# Substitutions in a minibinder against the nitrite reductase (NADH) small subunit

Target, nitrite reductase (NADH) small subunit: MENNWIAIGHIDDIPLRGARCVKTPQGKIAVFRTAENEVFAIEDHCPHKGGPLSQGIVHGKAVTCPLHNWVISLESGKALGADEGAVATIDIRNEAGALSIRLTHQMMAAAE

Starting binder: SELNEIKKKFAKYMVKMEENPEVGEKIMKELRKKFPGVKSEADMLEAFIKNPKEFEKIMKKYL

Folding the sequences together gives this model.
């Protein structure tokens, strides 16, 4: 069993309806905090033209990309409405406010 | 484009509903009447795209 959890800081570092960008060797990950204090992690790369989702407008469990207003589900990484596309979701956990993300075996191998 | 404006307005409406949960609940009640089966944000966006005038009419009544 591979357990590749990486500590990324504390939930208090992320504003409500906000995000932080986490840089990894394989790319940027957007970590979101919803108004309901839930956390989600997805690739920080809009499926349309690579817009920085971490700079988008968070509403409910979705984020609207700042470039062309694609609405991306934070739960699934899929575009909503008429748009078609998706970004990868990353496993994230919150242990008494301490946040960790799980890198896949493929992501760890590329980093090395 | 019209779709781009719909998505931009959608984000603003959702934030405003989230900031005022009592108003948001009234809006959801009316949306379910006009667009049966609306539950999720995905459903709401689909409804907005399908009938922008009726969707905005409900939004502007409260927001």
């Amino acid at each position: 069993m591979e357990n590749n959890w990486i500590a990324i800081g504390h939930i208090d570092d992320i504003p409500l309806r906000g995000a932080r960008c986490v840089k990894t060797p394989q790319g940027k990950i957007a970590v979101f905090r919803t108004a309901e204090n839930e956390v989600f992690a997805i690739e920080d790369h809009c499926p349309h033209k690579g817009g920085p989702l971490s700079q988008g407008i968070v509403h409910g469990k979705a984020v609207t990309c700042p470039l062309h207003n694609w609405v991306i589900s934070l739960e699934s990484g899929k575009a909503l409405g008429a748009d078609e596309g998706a970004v990868a979701t990353i496993d994230i956990r919150n242990e008494a406010g301490a946040l960790s993300i799980r890198l896949t075996h493929q992501m760890m191998a590329a980093a090395e | 484009s019209e779709l781009n404006e719909i998505k931009k307005k959608f984000a603003k409406y959702m934030v405003k509903m989230e900031e005022n949960p009592e108003v948001g609940e009234k809006i959801m009640k009316e949306l379910r009447k006009k667009f049966p089966g609306v539950k999720s944000e995905a459903d709401m966006l689909e409804a907005f795209i399908k009938n922008p005038k009726e969707f905005e009419k409900i939004m502007k009544k409260y927001l």

All structures and outcomes here were computed, and none was tested experimentally.

## Asparagine 4 to arginine, valine 15 to serine, glutamate 46 to isoleucine

In the starting binder, the first parent sequence, Asn4 hydrogen-bonded to target Asn69. Binder Val15 grazed target Arg17 and Ile57 through His59, and binder Glu46 grazed target Gly81.

The design ranked far worse. It could not be placed reliably on the target, so contacts offered no explanation.

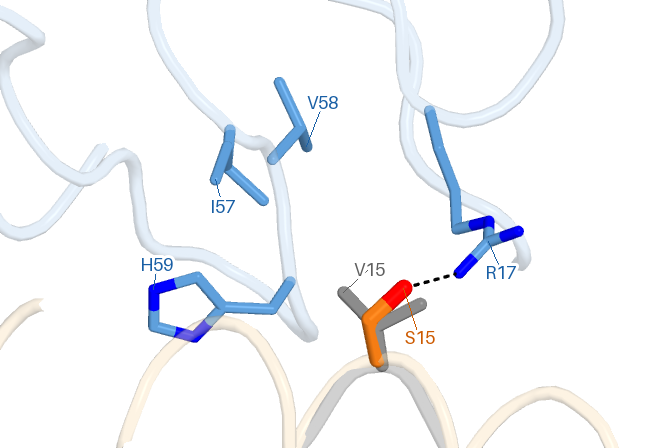
Binder valine 15 to serine (old side chain gray, new orange) near target Arg17, Ile57, Val58 and His59 (blue). Here and below, any dashes link polar atoms that lie close in one sampled model; the discussion ignores those that don't recur across predictions.

## Lysine 7 to leucine, lysine 8 to glutamate, glutamate 41 to lysine

Binder Lys7 lay against target Asn69 and Val71 and formed a salt bridge with Asp83. Binder Lys8 also touched target Asn69, while binder Glu41 hydrogen-bonded to target His59 and the Lys61 backbone.

Together, these substitutions were predicted to impair binding severely, and no dependable pose emerged. Removing one charge and reversing two may have spoiled the polar pairings.

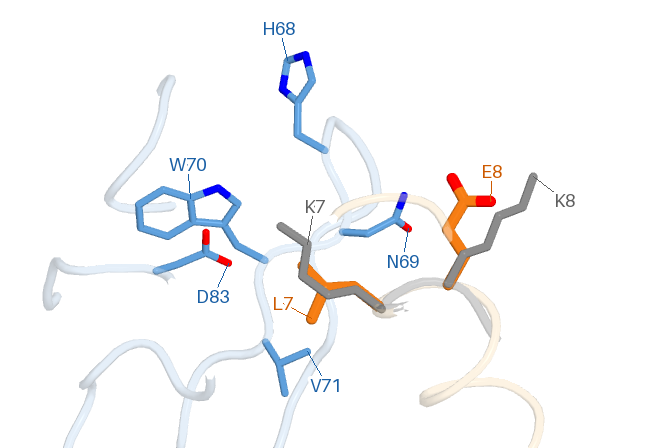
Binder lysine 7 to leucine and lysine 8 to glutamate, overlaid on the parent's pose near target Asn69, Val71 and Asp83.

## Leucine 3 to lysine

Binder Leu3, in a loop before helix 1, only brushed target Ala82.

The ranking hardly moved, and the parent sequence stayed. Lysine made equally faint contact, suggesting a peripheral position, although binder Glu41 now touched target Gly60.

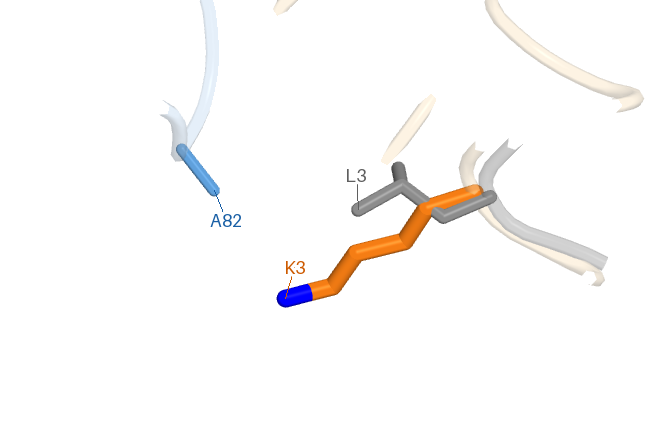
Binder leucine 3 to lysine beside target Ala82.

## Alanine 11 to threonine

On helix 1, binder Ala11 rested against the target's strand residues Ile57 and Thr64.

The modelled interaction got stronger, and this design became the parent sequence. Threonine kept both contacts and added a hydrogen bond to target Thr64. Its methyl and hydroxyl groups probably suited this partly nonpolar, partly polar patch. The gain came despite binder Lys7 losing target Val71 and binder Glu41 losing its bond to the target's Lys61 backbone.

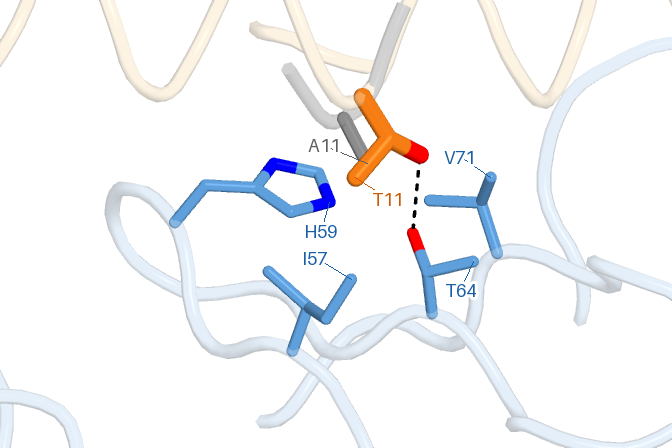
Binder alanine 11 to threonine among target Ile57, His59, Thr64 and Val71.

## Threonine 11 to arginine, glutamate 18 to proline, glutamate 41 to arginine

Binder Thr11 contacted target Ile57 and Thr64, and binder Glu41 bonded to target His59. Binder Glu18 formed a salt bridge with target Arg17, touched Ala35 and hydrogen-bonded to the Gly60 backbone.

The combination was expected to hurt badly and gave no trustworthy pose. Crowding at position 11, a helix disturbed by proline, or lost acidic groups could each have contributed.

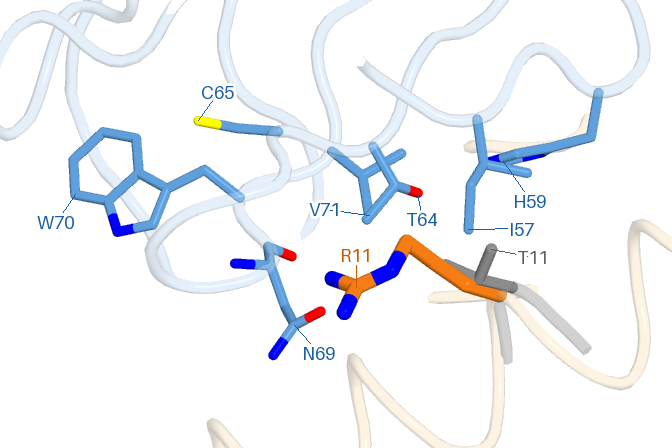
Binder threonine 11 to arginine, overlaid on the parent's pose near target Ile57, His59 and Thr64.

## Glutamate 18 to leucine

This substitution changed only binder Glu18, the partner of target Arg17, Ala35 and Gly60.

The modelled interaction became much weaker. Leucine still lay against target Arg17 and Ala35 but could form neither the salt bridge nor the backbone hydrogen bond. Neighboring binder Glu19 also lost its bridge to target Arg17. Nonpolar contact apparently could not replace a carboxylate here.

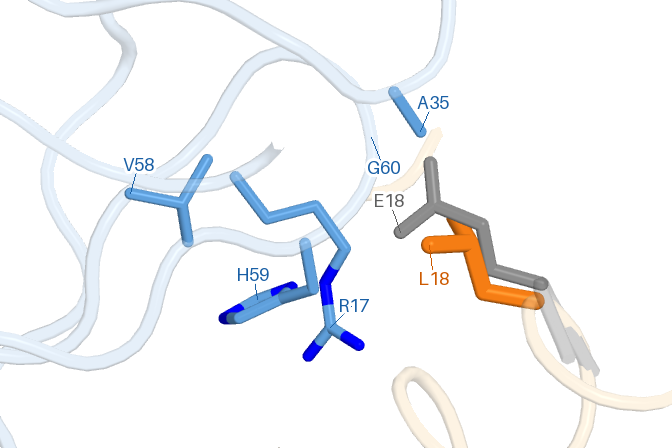
Binder glutamate 18 to leucine near target Arg17, Ala35 and Gly60.

## Asparagine 4 to glutamate, threonine 11 to glycine, glutamate 19 to aspartate

Binder Asn4 and Thr11 hydrogen-bonded to target Asn69 and Thr64, respectively, and binder Glu19 paired with target Arg17.

This design fell far below the parent sequence in rank. Binder Asp19 kept the salt bridge, but Glu4 touched target His68 instead of Asn69, and binder Gly11 scarcely reached the target. The lost hydrogen bonds and glycine's poor helix-forming tendency may have outweighed a restored bond between binder Glu41 and the target's Lys61 backbone.

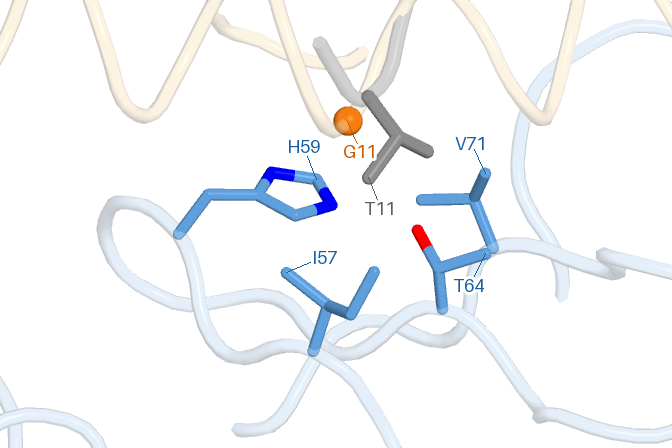
Binder threonine 11 to glycine facing target Ile57, His59 and Thr64.

## Threonine 11 to proline, glutamate 19 to aspartate, alanine 47 to glutamate

Binder Thr11 sat on target Ile57 and Thr64, and binder Glu19 bridged to target Arg17. Binder Ala47, on helix 3, had no lasting contact.

The substitutions were predicted to impair binding. Binder Asp19 retained the bridge and Glu47 stayed clear. Binder Pro11 touched target Ile57, His59 and Thr64 without hydrogen bonding, while binder Asn4 and Lys8 lost target Asn69, perhaps because proline distorted helix 1.

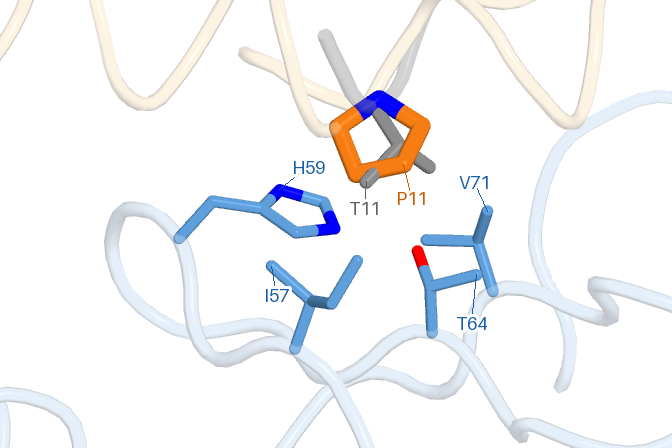
Binder threonine 11 to proline near target Ile57, His59 and Thr64.

## Valine 15 to isoleucine, glutamate 19 to aspartate, alanine 42 to tyrosine

Binder Val15 skimmed the target around Ile57 and His59, binder Glu19 paired with target Arg17, and binder Ala42 touched target Leu80.

The design ranked worse. Yet binder Ile15 settled against target Ile57 and His59, and the other two positions kept their partners. The contacts did not explain the decline.

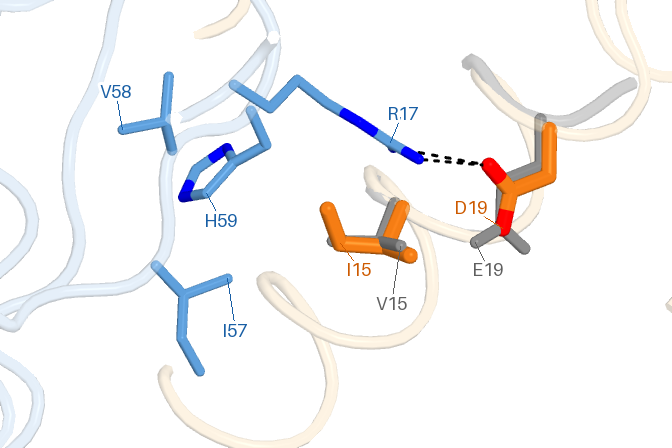
Binder valine 15 to isoleucine and glutamate 19 to aspartate near target Arg17, Ile57 and His59.

## Glutamate 19 to aspartate, glutamate 41 to histidine, alanine 42 to valine

Binder Glu19, Glu41 and Ala42 engaged target Arg17, His59 and Leu80, respectively.

A much weaker interaction was predicted. All three partners were nevertheless retained, and binder His41 added a hydrogen bond to the target's His59 backbone and contact with Ala62. Losing the negative charge at position 41 may have mattered, but it was not tested alone.

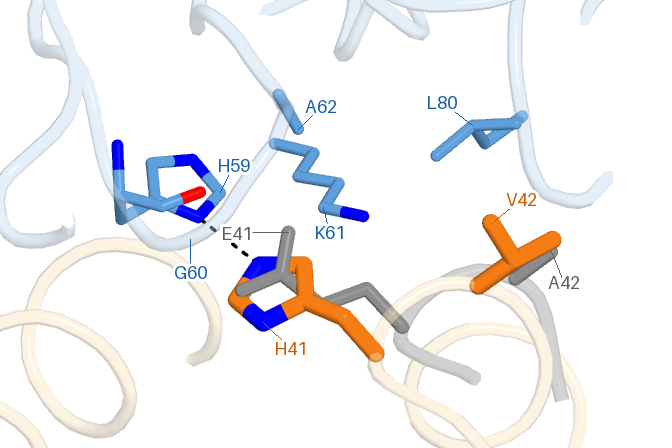
Binder glutamate 41 to histidine and alanine 42 to valine near target His59, Ala62 and Leu80.

## Asparagine 4 to phenylalanine, glutamate 18 to aspartate, glutamate 41 to alanine

Binder Asn4, Glu18 and Glu41 made polar contacts with target Asn69, Arg17 and His59, respectively.

The ranking dropped steeply. Binder Phe4 lay on target His68 and Asn69, and binder Phe10 gained target Val71, but all three polar contacts vanished. Binder Lys8 and Glu19 lost their partners too. Aspartate, though acidic, seemed too short for position 18.

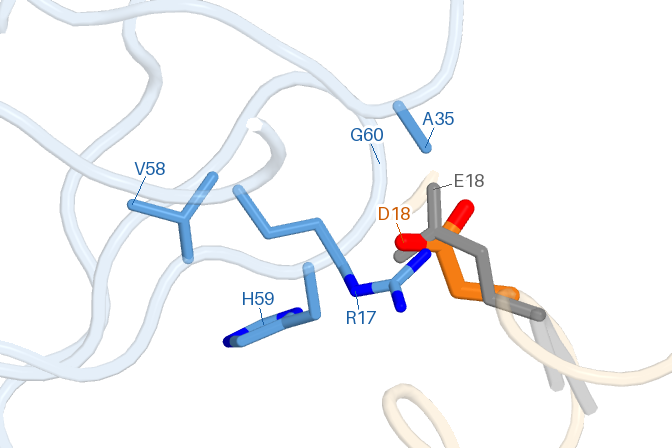
Binder glutamate 18 to aspartate near target Arg17, Ala35 and Gly60.

## Leucine 3 to alanine

In the Thr11 parent sequence, binder Leu3 rested on target Ala82.

Predicted binding was essentially unchanged, and the substitution was not adopted. Alanine made no persistent contact, so leucine's had probably contributed little.

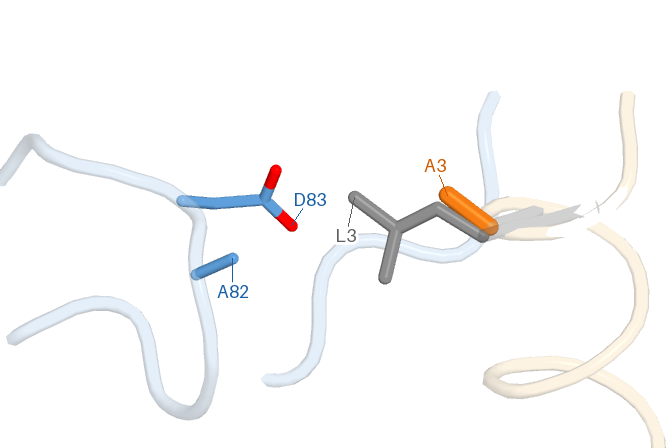
Binder leucine 3 to alanine near target Ala82 and Asp83.

## Lysine 7 to tyrosine, glutamate 18 to glutamine, glutamate 19 to arginine

Binder Lys7 formed a salt bridge with target Asp83, as binder Glu18 and Glu19 did with target Arg17.

This set was expected to hurt greatly, and the binder's placement became uncertain. None of those bridges remained chemically possible, and binder Arg19 may have repelled target Arg17.

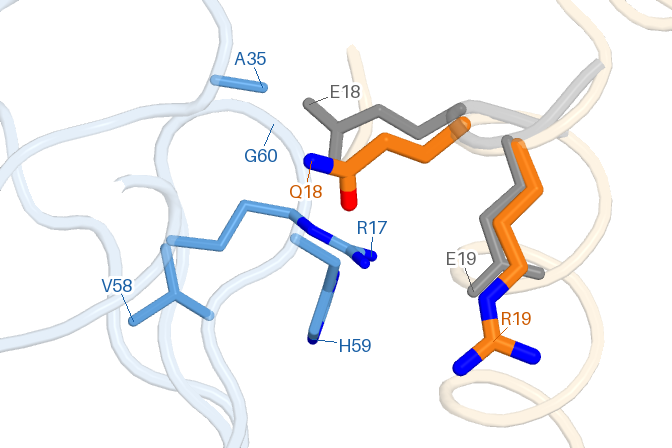
Binder glutamate 18 to glutamine and glutamate 19 to arginine, overlaid on the parent's pose near target Arg17 and Gly60.

## Lysine 7 to valine, valine 15 to glutamate, leucine 45 to isoleucine

Binder Lys7 contacted target Asn69 and Asp83, while binder Val15 lay loosely near target Ile57. On helix 3, binder Leu45 covered target Val71, Leu80 and Gly81.

The design ranked much worse and had no reliable pose. Losing lysine's charge, or placing an acid near target Ile57, were plausible causes.

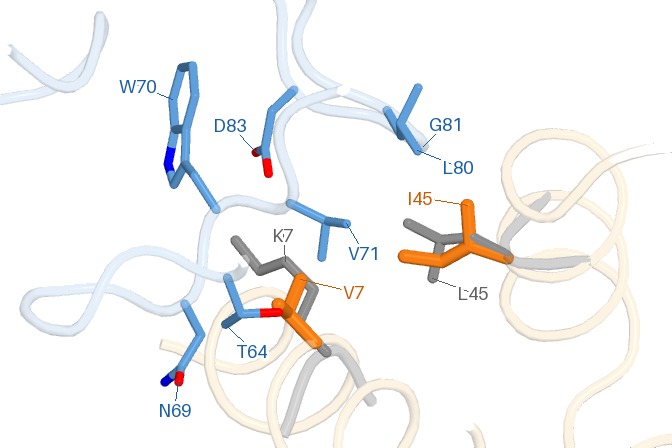
Binder lysine 7 to valine and leucine 45 to isoleucine, overlaid on the parent's pose near target Val71, Leu80 and Asp83.

## Leucine 45 to isoleucine

Here binder Leu45, against target Val71, Leu80 and Gly81, was changed alone.

The modelled interaction held steady, and leucine was retained. Isoleucine reached the same nonpolar patch, which suggested that the preceding decline arose mainly from positions 7 or 15.

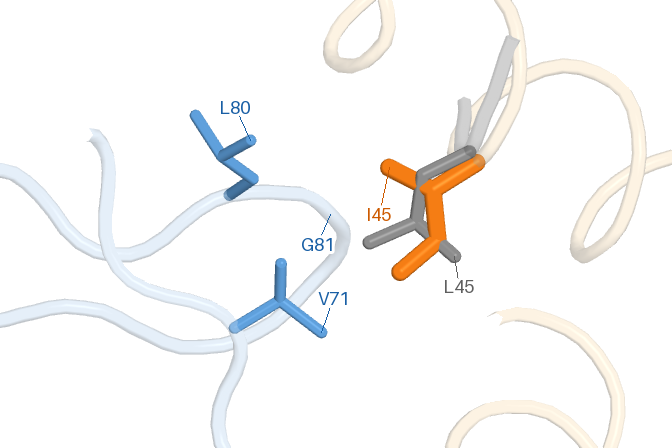
Binder leucine 45 to isoleucine against target Val71, Leu80 and Gly81.

## Leucine 3 to lysine, lysine 8 to glutamine, leucine 45 to valine

Binder Leu3 touched target Ala82, binder Lys8 touched target Asn69, and binder Leu45 spanned target Val71, Leu80 and Gly81.

The modelled interaction got weaker. Binder Lys3 made no steady contact, Gln8 only grazed target Asn69, and binder Val45 no longer reached target Val71. Since position 3 had tolerated lysine, the other two substitutions were likelier causes.

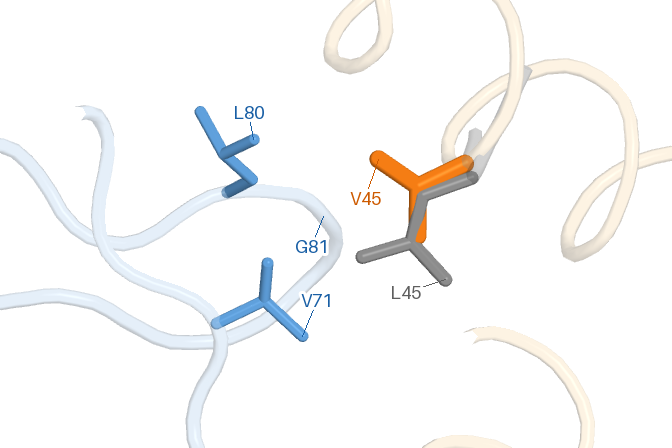
Binder leucine 45 to valine facing target Val71, Leu80 and Gly81.

## Glutamate 19 to asparagine

Binder Glu19 supplied the second salt bridge to target Arg17.

The design ranked about level with the parent sequence, which was kept. Asparagine hydrogen-bonded to target Arg17 instead, so a neutral polar group apparently sufficed while binder Glu18 remained.

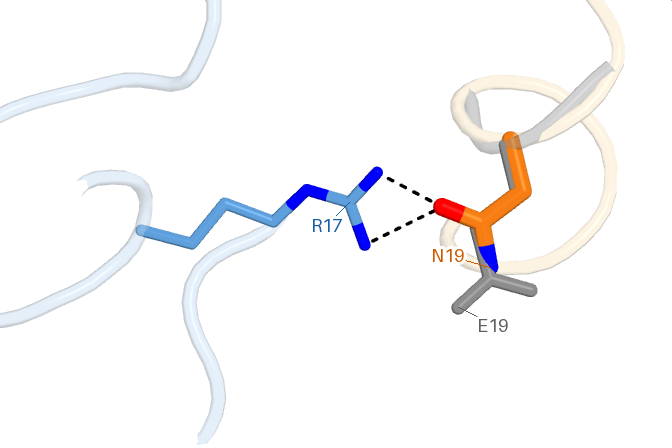
Binder glutamate 19 to asparagine beside target Arg17.

## Lysine 7 to isoleucine

Binder Lys7 lay along target Asn69 and paired with Asp83.

This single substitution was predicted to impair binding sharply. Isoleucine touched target Asn69 and Val71 but offered Asp83 no partner, and binder Ile49 lost target Gly81. Position 7 seemed to need length and positive charge more than nonpolar contact.

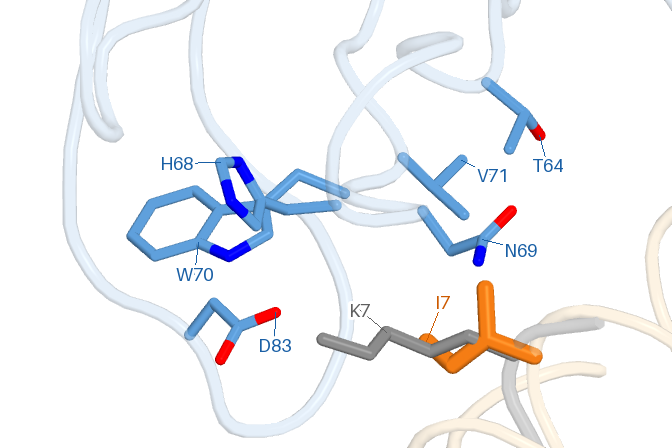
Binder lysine 7 to isoleucine near target Asn69, Val71 and Asp83.

## Leucine 3 to serine, lysine 7 to arginine, alanine 42 to histidine

Binder Leu3 touched target Ala82, binder Lys7 engaged target Asn69 and Asp83, and binder Ala42 met target Leu80.

These substitutions were predicted to improve binding and were carried forward. Binder Arg7 kept lysine's contacts, reached target Trp70 and hydrogen-bonded to the backbones of His68 and Asn69. Binder His42 touched target Leu80 and Gly81, bonding to the latter's backbone. Binder Ser3 had no steady contact, and Glu41 kept only its hydrogen bond to target His59. The new backbone bonds probably helped, although no substitution was isolated.

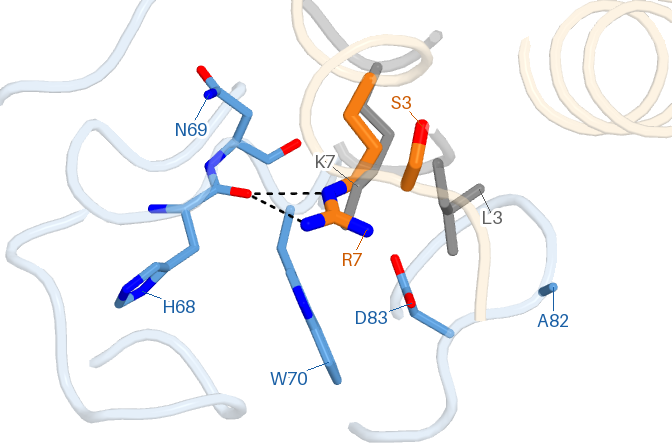
Binder lysine 7 to arginine and leucine 3 to serine near target His68, Asn69, Trp70, Ala82 and Asp83.

## What the predictions favored

The best design carried Ser3, Arg7, Thr11 and His42, ranked better than the start and had a confidently predicted interface.

Final binder: SESNEIRKKFTKYMVKMEENPEVGEKIMKELRKKFPGVKSEHDMLEAFIKNPKEFEKIMKKYL

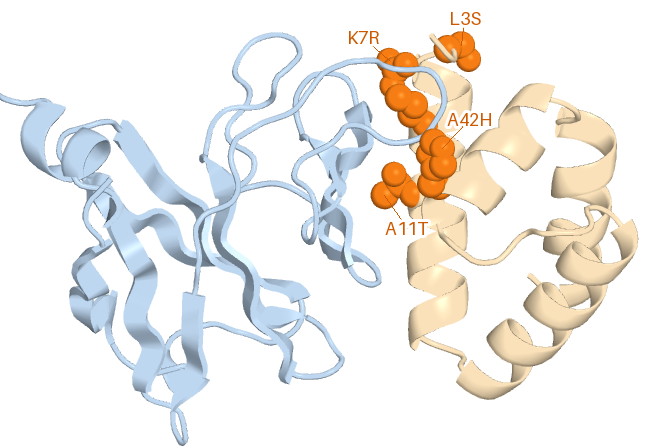
The final complex, with the target pale blue, the binder pale orange and the side chains changed from the start as orange spheres.

On binder helix 1, the predictions favored a long, positive side chain at position 7 for target Asp83, a small hydroxyl-bearing one at 11 for target Thr64, and glutamate at 18 for target Arg17 and Gly60. Binder position 19 accepted glutamate or asparagine, and position 3 was permissive.

On helix 3, binder position 45 suited leucine or isoleucine, large enough to span target Val71 and Leu80. Support for binder His42 beside target Gly81, Glu41 beside target His59, and Asn4 and Lys8 beside target Asn69 came only from combined substitutions.

Above all, the predictions argued against trading the charges at binder positions 7 and 18 for nonpolar contact and, more tentatively, against proline or glycine within helix 1.